# A minibinder against a DUF192 domain from Myxococcia

The binder covered a surface made of a short helix, several strands and a proline-rich loop on a DUF192 domain-containing protein from Myxococcia. All structures and binding effects described here were computed by a predictive model, and none was measured.

Target sequence: MRRALTLPVLCLAVWIPSCADGEVATRGRLLDREGDVQLELAITIADTEHTRQEGLRLHGPLGDGEALLLVFPNEGTVCITNAGVPFPIDVVFVSSSGLVAAVEPHIPADAPGPFCHPHTAMALELPWDTLRPLNYWKLELF

Starting binder, 69 residues: ARYIPLDEASFEELFEALPLSDSPADEENLERFFAILSDDPDVDEEVLERFRAFRERFLEAQRRREEER

The binder's N-terminal segment paired with the target's strand at Cys79 to Thr81, beside the helix bearing Arg52 to Arg57. Its first two helices lay against the target's stretch from Pro112 to Cys116. Each design was built on the incumbent, the best binder so far, and compared with it.

## 1. N29R and R32Y

The N29R/R32Y variant was predicted to bind better. In the binder's second helix, Asn29 had hydrogen-bonded to the backbone of the target's Pro114, whereas the longer, positive Arg29 formed a salt bridge with the target's Glu104. Position 32, previously without a steady partner, now laid a ring against the target's His117, and the binder's Phe33 gained contact with the target's Phe115. Charge pairing and ring packing may both have helped. This design became the incumbent.

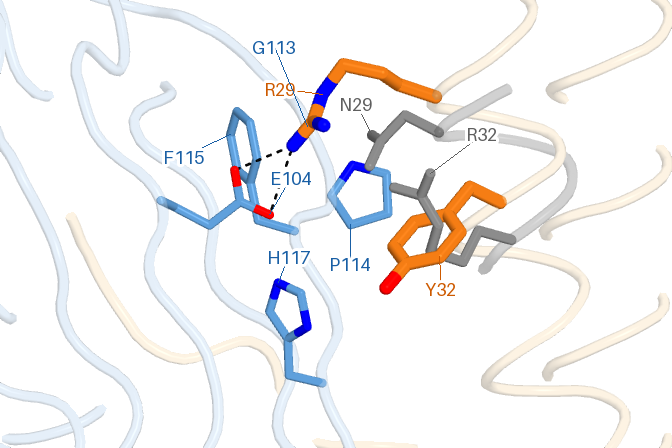
N29R and R32Y near the target's Glu104, Pro114 and His117, with old side chains gray, new ones orange and target residues blue. Throughout, dashed lines are the polar contacts of just the one model drawn; only those that persist from model to model count as bonds in the text.

## 2. A17I and I36V

With A17I and I36V, predicted affinity improved. Ala17 in the binder's first helix had made no lasting contact, but isoleucine reached the target's Pro112, whose ring suits a nonpolar partner. Val36, in the second helix, kept isoleucine's contacts with the target's Cys116, His117 and Pro118. The binder's Leu14 also reached Pro112, and its Tyr32 gained a hydrogen bond to His117. Fuller coverage of the proline plausibly contributed, and both edits were carried forward.

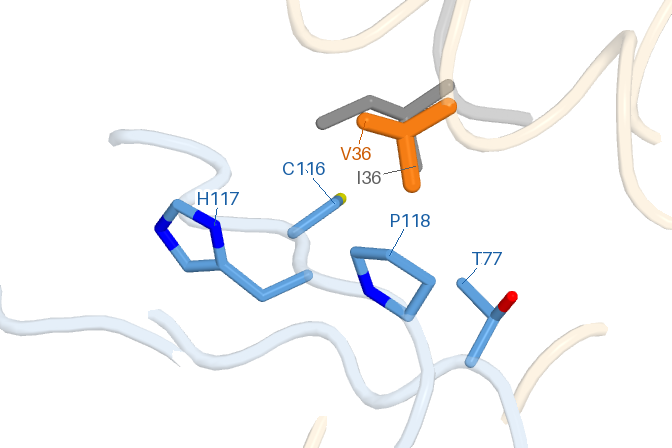
I36V beside the target's Cys116, His117 and Pro118.

## 3. P5V and F11R

For P5V with F11R, the model indicated greatly impaired binding. In the incumbent binder, Pro5 had rested on the target's Gln53, and Phe11 of the first helix on the target's Cys79. The variant could not be placed reliably. Losing proline's rigidity or bringing a charge into nonpolar packing could have been responsible.

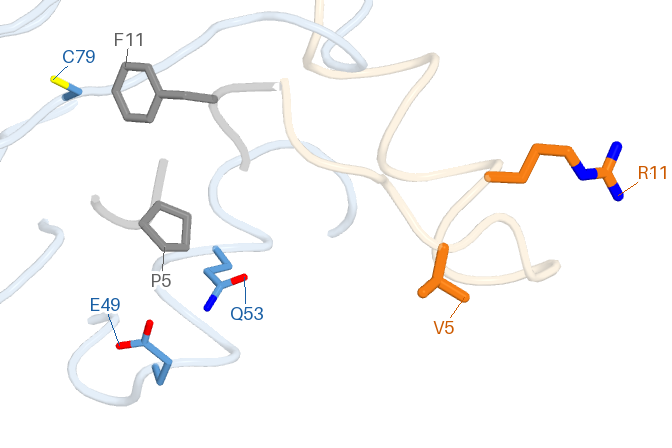
F11R and P5V laid onto the incumbent's pose, with the target's Glu49, Gln53 and Cys79.

## 4. A1H and L18T

The complex bearing A1H and L18T was likely far looser than the incumbent's, and its arrangement was uncertain. The binder's Ala1 had packed against the target's Ile80 while its backbone hydrogen-bonded to the target's Leu56, Asn82 and Glu125. Histidine may have been too bulky there. In the loop after the binder's first helix, threonine also offered less nonpolar surface than Leu18 had presented to the target's Pro112.

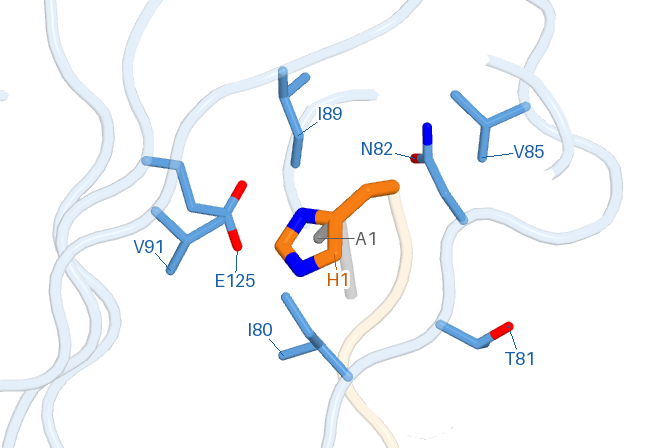
A1H among the target's Ile80, Asn82, Ile89 and Glu125.

## 5. I4L and Y32R

With I4L and Y32R, the modelled complex seemed much more loosely bound. The binder's Leu4 kept the backbone pairing with the target's Cys79 but, branching differently from isoleucine, no longer reached the target's Pro114. Arg32 gave up tyrosine's hold on the target's His117. The binder's Phe33 and Val36 lost contacts too, suggesting that the second helix sat less snugly.

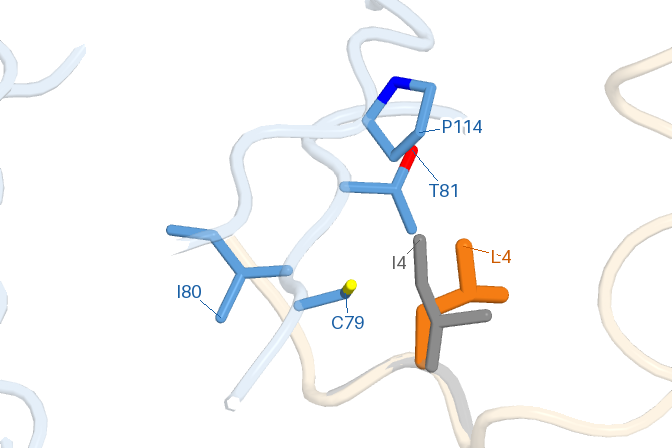
I4L beside the target's Cys79, Ile80, Thr81 and Pro114.

## 6. L14K and Y32Q

The binder with L14K and Y32Q was predicted to fall far short of the incumbent. Its Leu14 had covered the target's Pro112 and Pro114, and its Tyr32 the target's His117. No dependable binding geometry emerged, so any explanation is tentative, but charged lysine and ringless glutamine are both poor substitutes for such packing.

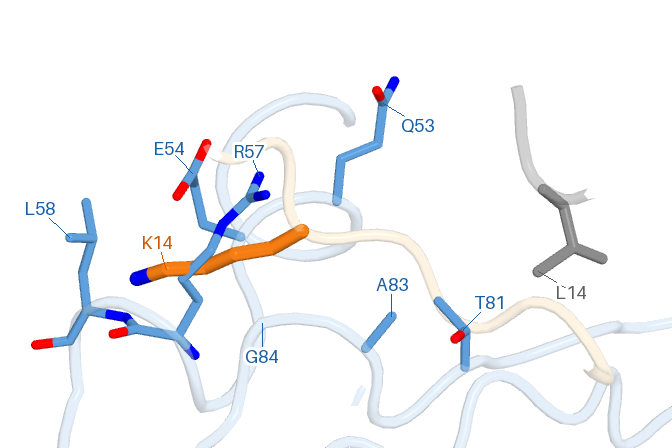
L14K laid onto the incumbent's pose, with target residues including Glu54, Arg57 and Thr81.

## 7. R2Q and Y32V

The R2Q/Y32V variant was expected to bind much worse. At binder position 2, glutamine removed a positive charge near the target's Arg57 and kept the backbone pairing with the target's Thr81, but traded contact with Glu54 for Gln53 on the target helix. Val32 only grazed the target's Cys116 and left His117 behind. Any relief of repulsion was apparently outweighed.

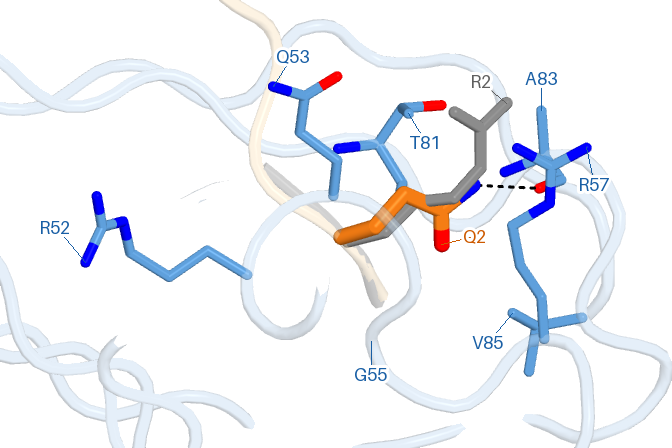
R2Q near the target's Gln53, Arg57, Thr81 and Ala83.

## 8. A1G and L6F

After A1G and L6F, predicted affinity worsened sharply. The binder's Gly1 preserved the backbone hydrogen bonds but had no methyl group to set against the target's Ile80. Further along that segment, Phe6 touched the target's Thr77 as well as Cys79. However, the binder's Ile4, Phe33 and Val36 each lost packing, so the larger ring may have disturbed the fit nearby.

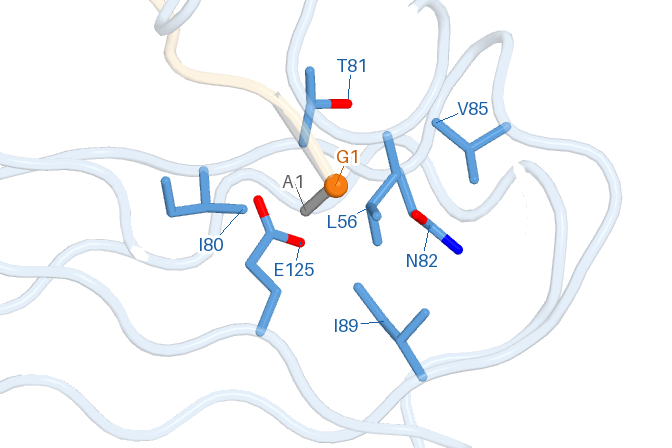
A1G among the target's Leu56, Ile80, Asn82 and Glu125.

## 9. F11M and R29I

For F11M with R29I, the calculation pointed to severely impaired binding and gave no trustworthy placement. Flexible methionine replaced the binder ring that had rested on the target's Cys79. Isoleucine could not reproduce the salt bridge from the binder's Arg29 to the target's Glu104. Either loss might have mattered.

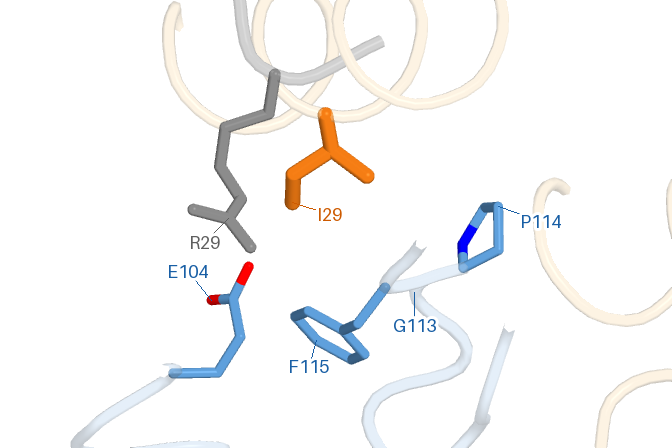
R29I laid onto the incumbent's pose, near the target's Glu104, Pro114 and Phe115.

## 10. R2A and R29Y

The complex bearing R2A and R29Y was likely much looser. The binder's Ala2 still paired with the backbone of the target's Thr81, but lost packing on Glu54 and Thr81 and the hydrogen bond to Ala83. Tyr29 merely brushed the target's Gly113 to Phe115, with no salt bridge. Both long arginines had apparently reached partners that their replacements could not engage.

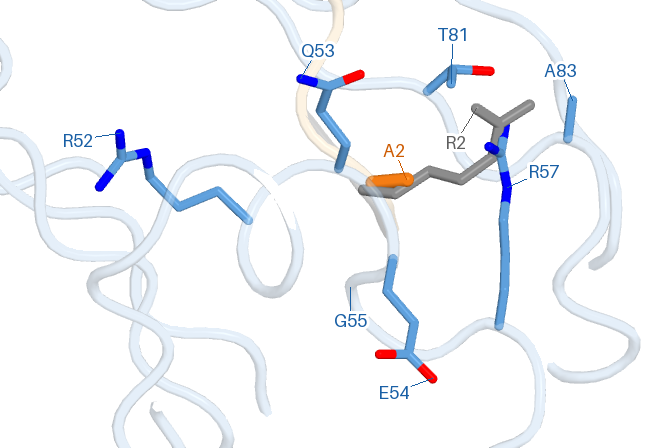
R2A near the target's Glu54, Arg57, Thr81 and Ala83.

## 11. L14M and Y32Q

With L14M and Y32Q, the computed complex seemed far less tightly bound. The binder's Met14 maintained contact with the target's Pro112 and Pro114, whereas Gln32 scarcely met the target's His117. The binder's Phe33 also parted from the target's Phe115, as it had in the Arg32 and Val32 designs. This cast suspicion on the missing ring without clearing methionine.

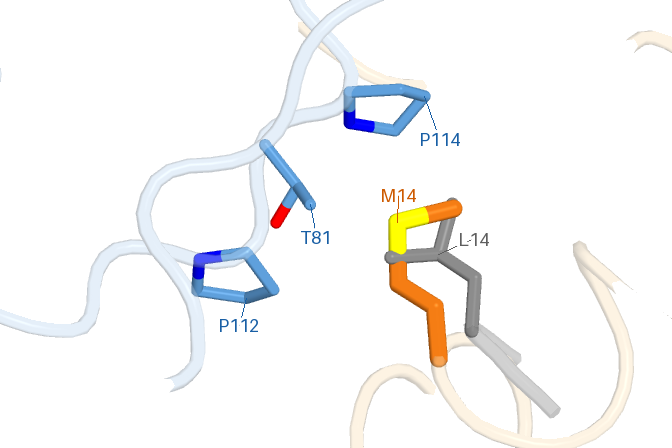
L14M beside the target's Thr81, Pro112 and Pro114.

## 12. A1E and R29N

The binder with A1E and R29N was predicted to underperform the incumbent by a wide margin. Its Glu1 touched more of the target, including Ile89, but brought a negative charge close to the target's Glu125 and lost the hydrogen bond to it. Its Asn29 found no steady partner. The added packing presumably could not offset repulsion and a lost salt bridge.

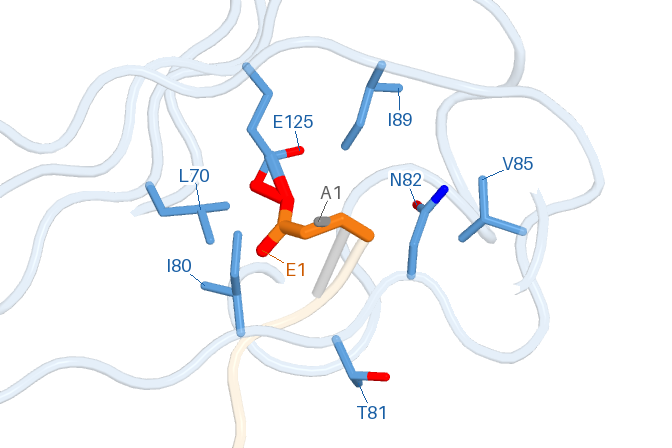
A1E among the target's Ile80, Asn82, Ile89 and Glu125.

## 13. R2I and Y32F

The R2I/Y32F variant was predicted to bind worse, though less drastically than the other rejected designs. The binder's Ile2 packed along the target helix but could not hydrogen-bond to the backbone of the target's Ala83. Phe32 stayed against the target's His117, without tyrosine's hydrogen bond. Keeping a ring there may have limited the damage.

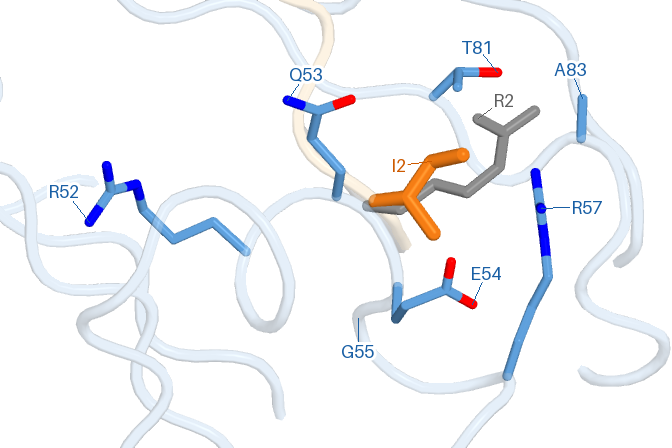
R2I near the target's Gln53, Glu54, Arg57 and Thr81.

## 14. F33L and D40R

With F33L and D40R, expected affinity fell steeply. The binder's Leu33 retained the target's Pro114 and Cys116 but missed Phe115, and its neighbours Val36 and Leu37 lost contact with the target's Cys116 and Cys79, respectively. In the binder's following loop, Arg40 hydrogen-bonded to the target's Thr77 as aspartate had. The contacts therefore pointed more toward the lost ring than the reversed charge.

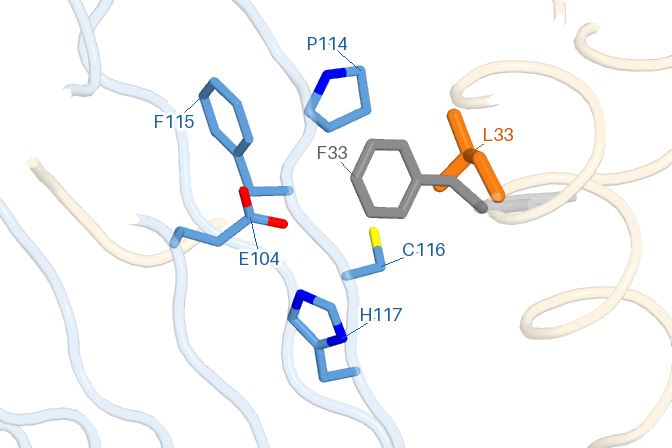
F33L beside the target's Pro114, Phe115 and Cys116.

## 15. A1Y and R29W

For A1Y with R29W, the model forecast heavily impaired binding and left the binder's position unresolved. Tyrosine may have crowded the site that the binder's Ala1 had occupied beside the target's Ile80, while tryptophan offered no charge to the target's Glu104.

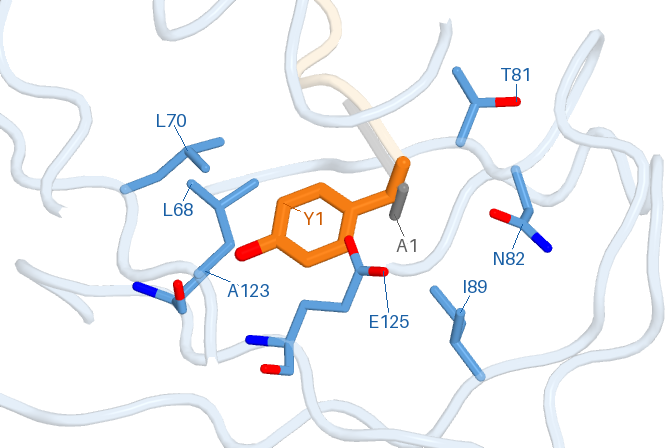
A1Y among the target's Leu70, Asn82, Ile89 and Glu125.

## 16. Y3A and D22L

The complex bearing Y3A and D22L was likely tighter than the incumbent's. The binder's Ala3 lost contact with the target's Gln53 but kept the backbone hydrogen bond to Arg52 and packing on Arg52 and Phe72. Binder position 22, in a loop, had no steady target contact before or after. The binder's Phe11 gained the target's Pro114, while its Tyr32 lost the hydrogen bond to the target's His117. These contacts did not clearly explain the gain. This design became the incumbent.

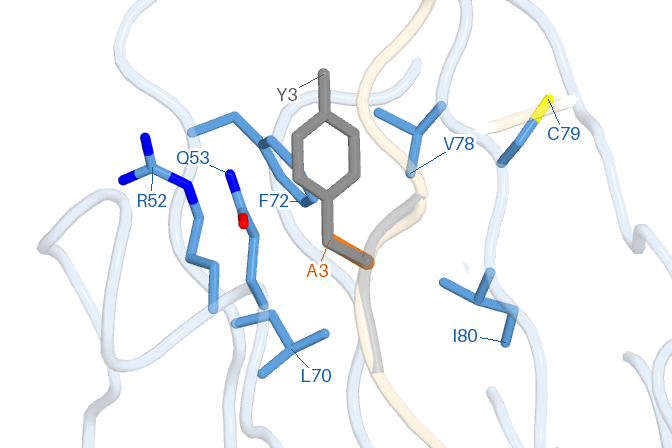
Y3A beside the target's Arg52, Gln53 and Phe72.

## 17. A1G and L30V

With A1G and L30V, the modelled complex seemed much more loosely bound. The binder's Gly1 again lost packing on the target's Ile80, and Val30 in the second helix lost leucine's glancing contact with the target's Gly113 and Pro114. The hydrogen bond from the binder's Tyr32 to the target's His117 returned without rescuing the design. Both glycine variants thus fared badly, though neither isolated that edit.

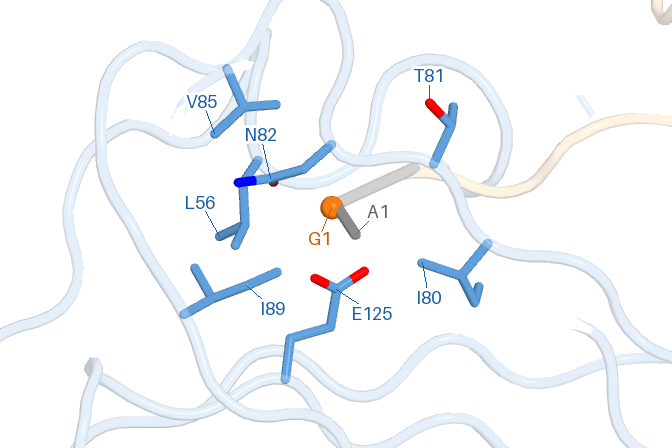
A1G beside the target's Leu56, Ile80, Asn82 and Glu125.

## The best design and what the target favors

Design 16 was the best overall, carrying Y3A, A17I, D22L, N29R, R32Y and I36V. It was predicted to bind far better than the starting binder, with a confidently modelled interface.

Final binder: ARAIPLDEASFEELFEILPLSLSPADEERLEYFFAVLSDDPDVDEEVLERFRAFRERFLEAQRRREEER

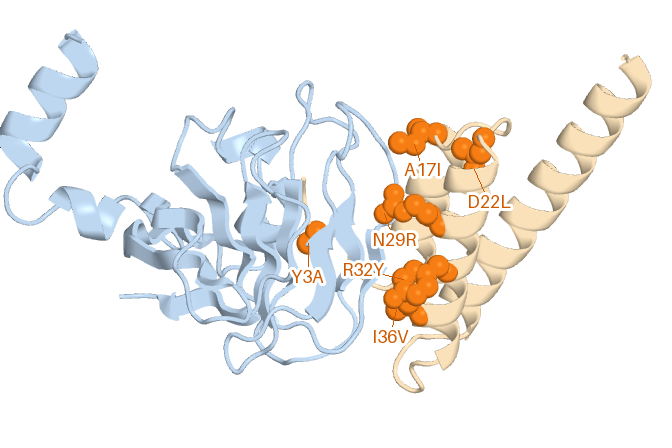
The whole final complex, with the target pale blue, the binder pale orange and side chains that differ from the start as orange spheres.

Because edits came in pairs, individual preferences remain inferences. The predictions favored a binder whose first four residues made backbone hydrogen bonds with the target's helix and strand. The preferred side chains were alanine at position 1 against the target's Ile80, arginine at 2 despite the target's nearby Arg57, and isoleucine at 4. Alanine sufficed at 3.

They also favored nonpolar binder residues at 11, 14, 17 and 18 over the target's Cys79, Pro112 and Pro114. On the binder's second helix, the preferred set was Arg29 for the target's Glu104, Tyr32 for His117, Phe33 for Pro114 to Cys116, and Val36 for Cys116 to Pro118. At 32, the ring appeared more important than its hydrogen bond.

The predictions argued against glycine, bulk or negative charge at binder position 1, charged or polar residues in the nonpolar patch, replacing arginine at 2 or 29, and removing the rings at 11, 32 or 33.